User: The target is methylmalonyl-CoA epimerase from Thermoprotei: MRLHHIGIAVKDLDTTMKLYKDVLKLKLLGVEEVVEEGVKIAMFDAGGVKIELLMGTKPDSTISKFIERRGEGIHHIAFQVDDVDRVCDELVRAGLQLTYPQPKLVAGGSRKINFINPKSTGGVLIEVLTEVRTPERESTSEND

The starting design is a 72-residue minibinder: DAIARFLSPRQLVIYRRWQKRYREKMEKIDRVMQNSGGGSDDQLARRLQILMFDVYEDEEEYEEEMRRAAEQ

Where do they meet?

Model: Mostly along the binder's third helix, which crosses target hydrophobics such as V39, F66, F115 and L125. Around them lie the target's acidic E32 and E37 and basic K50, R69, R70 and R111. Every structure and binding effect here is a computed prediction, not a measurement.

User: Does the variant with N35->V, L51->K and F53->Y bind more tightly or more loosely than the start?

Model: More loosely, by prediction. Binder K51 forms a salt bridge with target E37, but binder K28 loses its own. Y53 keeps the phenylalanine's packing and hydrogen-bonds to target R70. These contacts don't clearly explain the loss.

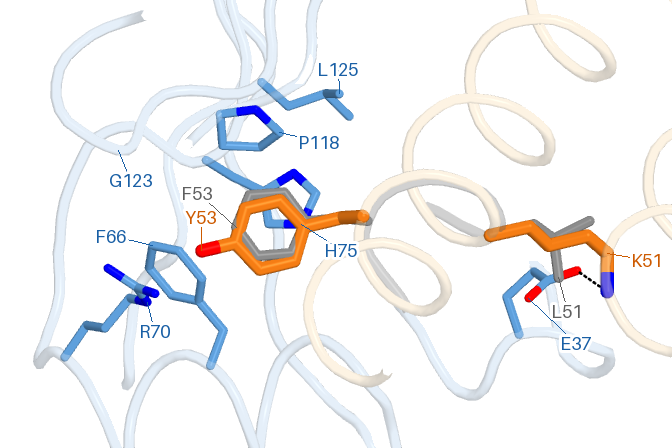
F53->Y and L51->K, with old side chains gray, new ones orange, and target residues including E37, F66 and R70 blue. In every panel, a dashed line is a polar contact in that particular model; the text follows the consensus of the predictions, so the two can differ.

User: Q34->L, R47->N and E63->I: gain, loss, or wash?

Model: A predicted loss. Binder R47 lies against target V34, E36 and E37, which the shorter asparagine hardly reaches. Its salt bridge to E37 goes, as does binder E63's to target K119. Either could matter, while position 34 has little contact to lose.

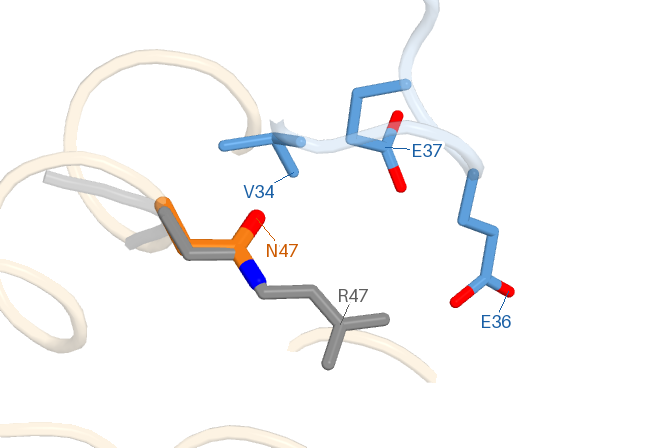
R47->N beside target V34, E36 and E37.

User: Say whether M26->L, K28->H and Y56->V raise binding.

Model: They don't; predicted binding falls sharply. The original residues contact target Y100, E37 and the patch around P118, respectively. The variant cannot be placed reliably on the target, so its contacts are unknown and no single swap takes the blame.

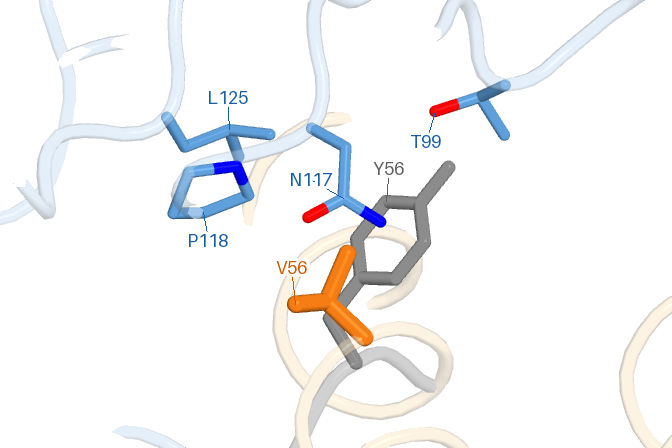
Y56->V with target T99, N117, P118 and L125.

User: Relative to the start, would K28->R, Q34->R and D41->E raise or lower binding?

Model: Neither; it is expected to stay about level. The swaps at 28 and 41 preserve charge, keeping the salt bridge to target E37 and hydrogen bonding to target S110. Position 34 still only grazes target A107.

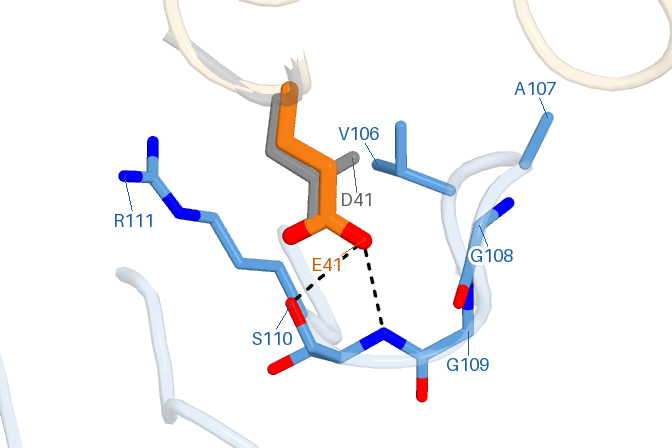
D41->E near target A107, S110 and R111.

User: What's the verdict on S36->G, Q49->S and F53->M?

Model: Favorable: stronger predicted binding, making this the current lead. In helix 3, S49 keeps only the hydrogen bond to target E127, dropping those to H5 and H76. M53 retains the packing against target F66, H75 and L125, and binder E57 now rests against F66 and R70. Loop residue G36 makes no lasting contact. Slimmer side chains may seat the helix better, but the swaps aren't separated.

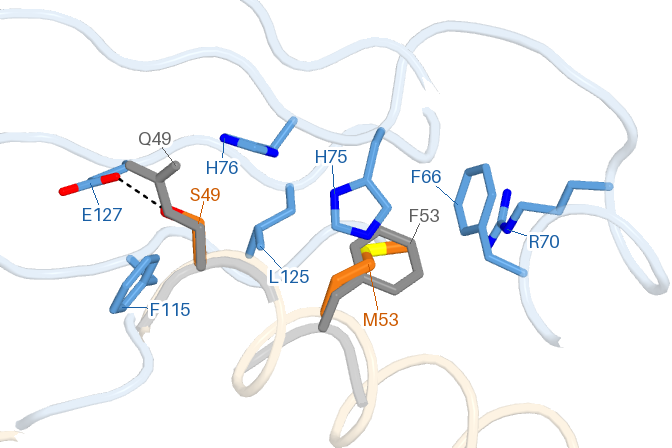
Q49->S and F53->M among target F66, H75, H76, L125 and E127.

User: Does D42->M make the current lead bind more tightly or more loosely?

Model: More loosely, as modelled. Methionine reaches target H4 and H5 but gives up salt bridges to K50 and R111, suggesting that this basic spot prefers a negative charge.

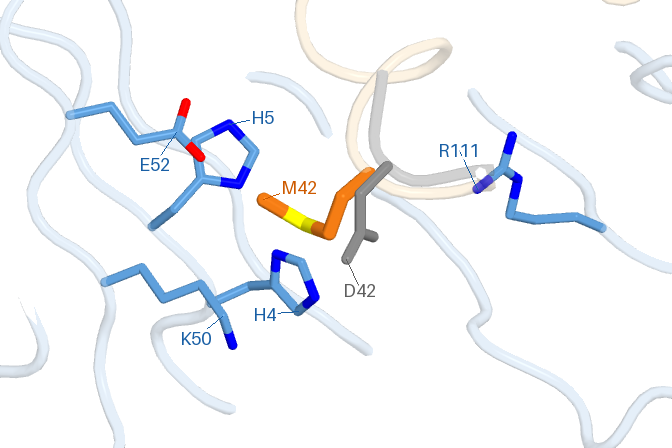
D42->M near target H4, H5, K50 and R111.

User: Is I50->N a gain, a loss, or a wash?

Model: A computed loss. Isoleucine nestles against target V39 and I63, whereas asparagine only skims them. A polar amide probably suits this greasy patch poorly.

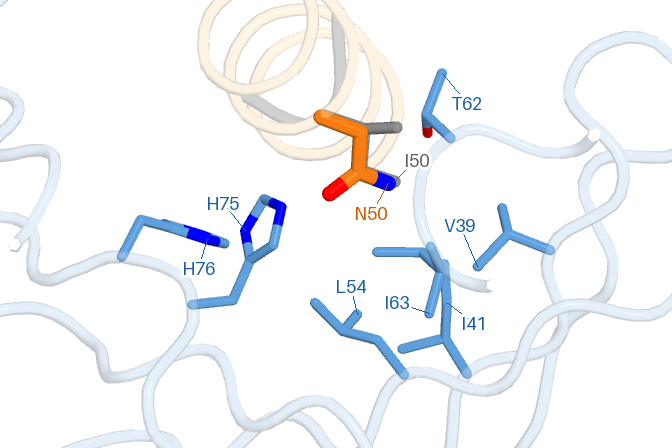
I50->N among target V39, L54, T62 and I63.

User: Do D30->M, D41->R and M52->F raise binding?

Model: No, they lower predicted binding greatly. F52 keeps target T99, Y100 and F115 but loses L125, and binder M26, R46 and L48 each lose packing. R41 still bonds to target S110, and M30 has no stable contact. The rigid ring may disturb the fit, though the charge reversal at 41 could also hurt.

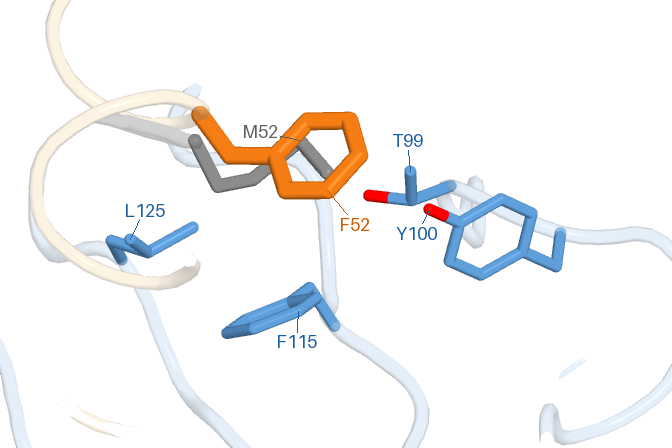
M52->F among target T99, Y100, F115 and L125.

User: Would S49->A raise or lower binding against the current lead?

Model: Neither, most likely; the prediction barely moves. Alanine still touches target H76 without the hydrogen bond to E127, so that bond seems dispensable. The lead keeps serine.

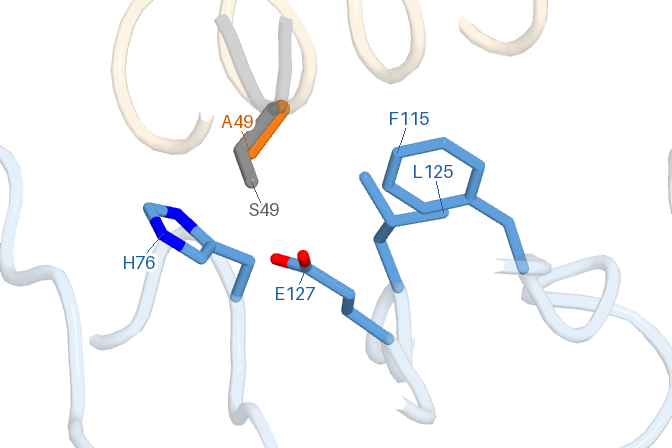
S49->A beside target H76 and E127.

User: What's the verdict on Q43->G, Y56->Q and E57->L?

Model: Unfavorable: weaker predicted binding. G43 loses the hydrogen bond to target E32. Q56 bonds to target N117 but lacks tyrosine's contacts with T99 and L125. L57 trades salt bridges to target R69 and R70 for packing alone. This variant can't apportion the cost.

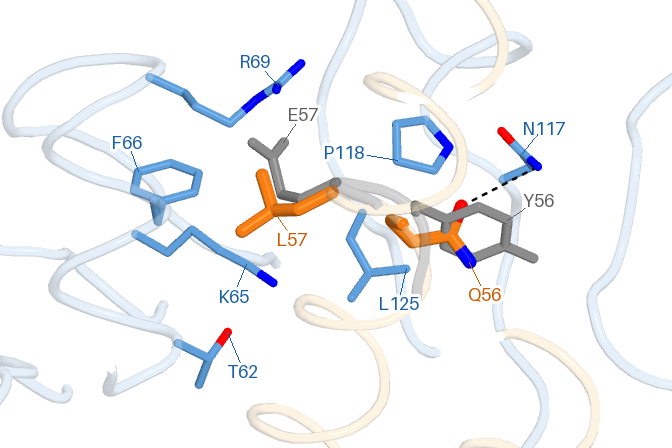
E57->L and Y56->Q near target F66, R69, N117 and P118.

User: With R46->Y, is binding tighter or looser?

Model: Tighter, by prediction, and this becomes the current lead. Arginine forms salt bridges with target E32 and E52. Tyrosine instead hydrogen-bonds to E32, keeps the packing against I41, M43 and E52, and extends it to E32 and V34. A ring with a polar tip seems to suit these partly hydrophobic, partly acidic strands.

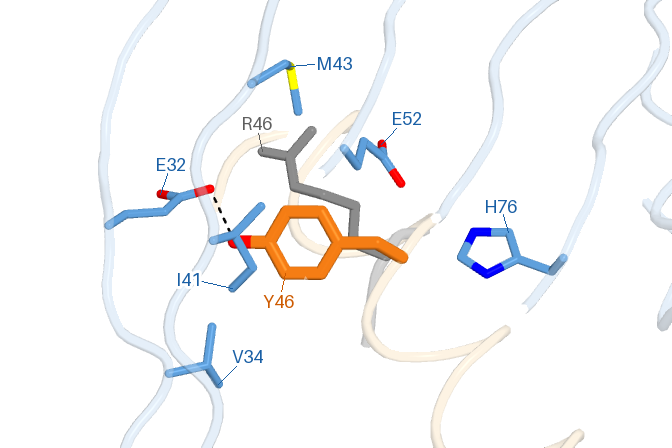
R46->Y against target E32, V34, I41, M43 and E52.

User: G39->L, Q43->G and R47->L: gain, loss, or wash?

Model: A modelled loss. Binder L39 reaches target V34 from a loop, but G43 loses its bond to target E32 and L47 its salt bridge to E37. Binder Y46 also lets go of E32 and V34, so its fit may depend on its neighbors.

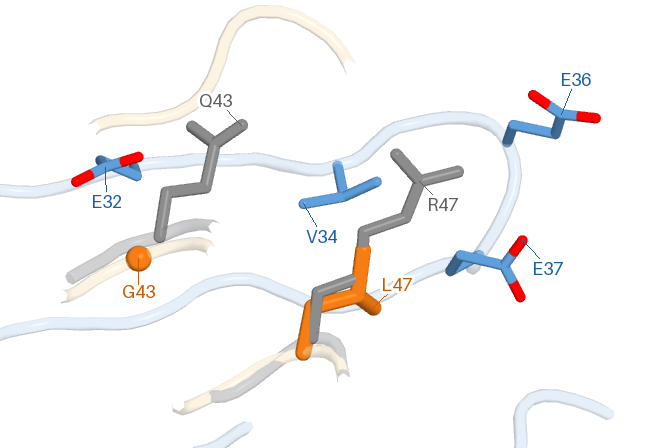
R47->L and Q43->G beside target E32, V34 and E37.

User: Say whether E57->L alone raises binding.

Model: It doesn't; computed binding is flat. Leucine exchanges salt bridges to target R69 and R70 for contact with F66, perhaps an even trade. That points toward positions 43 or 56 in the earlier variant containing this swap.

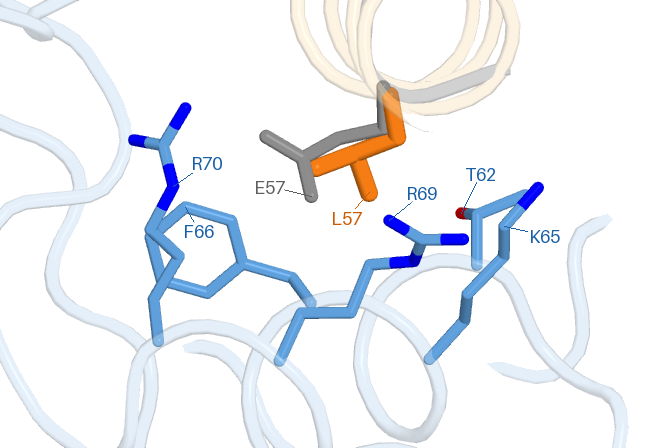
E57->L near target F66, R69 and R70.

User: Would R21->E, A45->S and L48->I raise or lower binding?

Model: Neither, by prediction. S45 gains hydrogen bonds to target H5 and E127, I48 extends its packing from target V106 to I113 and F115, and position 21 stays off the interface. The extra contacts bring no evident benefit.

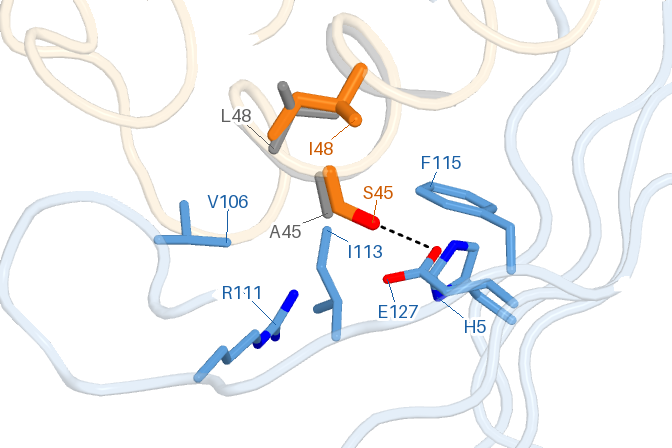
L48->I and A45->S among target H5, V106, I113, F115 and E127.

User: What's the verdict on Q43->G alone?

Model: Unfavorable: predicted binding weakens. Glycine loses glutamine's contacts with target E32 and V34, and binder D41, D42 and I50 shed contacts too. Its flexibility may also loosen the start of helix 3. This swap plausibly contributes to both earlier losses that include it.

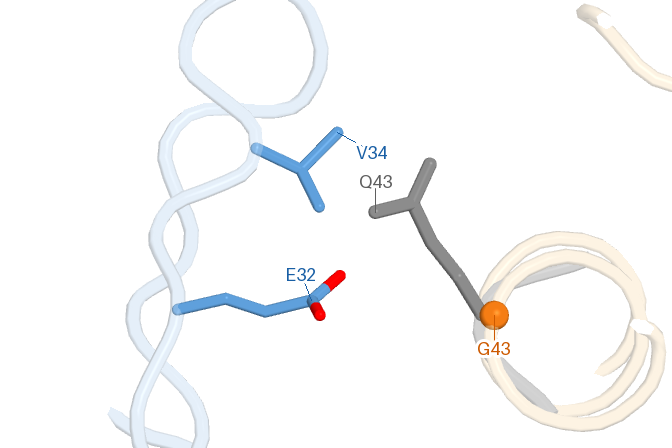
Q43->G beside target E32 and V34.

User: Do G39->L, L48->I and E57->L tighten or loosen binding?

Model: Neither; the variant is expected to bind about as well, so the lead stands. I48 again adds target I113 and F115, L57 touches target F66 and R70 without salt bridges, and L39 finds no steady partner.

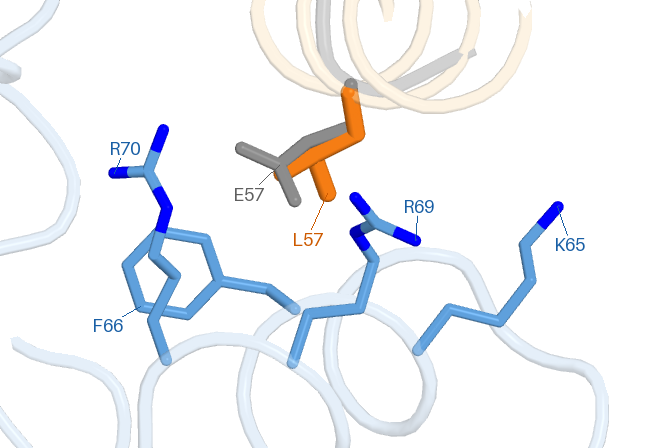
E57->L with target K65, F66, R69 and R70.

User: Which design comes out best?

Model: The one carrying S36->G, R46->Y, Q49->S and F53->M, predicted to bind far better than the start, with a confidently modelled interface: DAIARFLSPRQLVIYRRWQKRYREKMEKIDRVMQNGGGGSDDQLAYRLSILMMDVYEDEEEYEEEMRRAAEQ

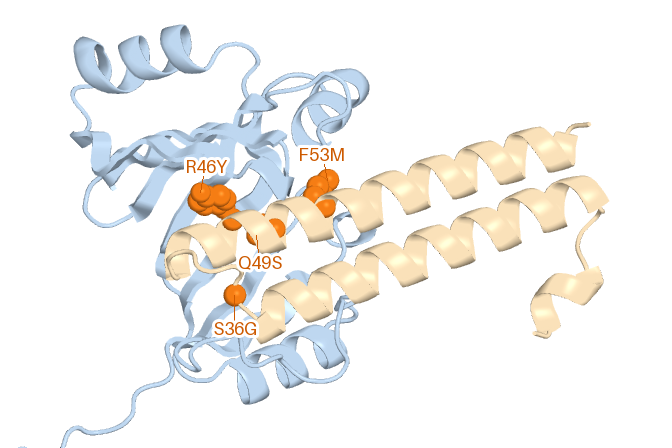
The final complex, with the target pale blue, the binder pale orange, and side chains that differ from the start as orange spheres.

User: What does this target want from a binder?

Model: The predictions favor a helix with a hydrophobic middle and polar edges. Single swaps support an acid at binder position 42 facing target K50 and R111, glutamine at 43 and tyrosine at 46 over E32 and V34, and hydrophobic isoleucine at 50 against V39 and I63. Serine or alanine serves at 49, and glutamate or leucine at 57.

Less certainly, since the evidence comes from combined swaps, they favor binder R47, M52, M53 and Y56. They disfavor methionine at 42, glycine at 43 and asparagine at 50, and they don't reward added contacts for their own sake.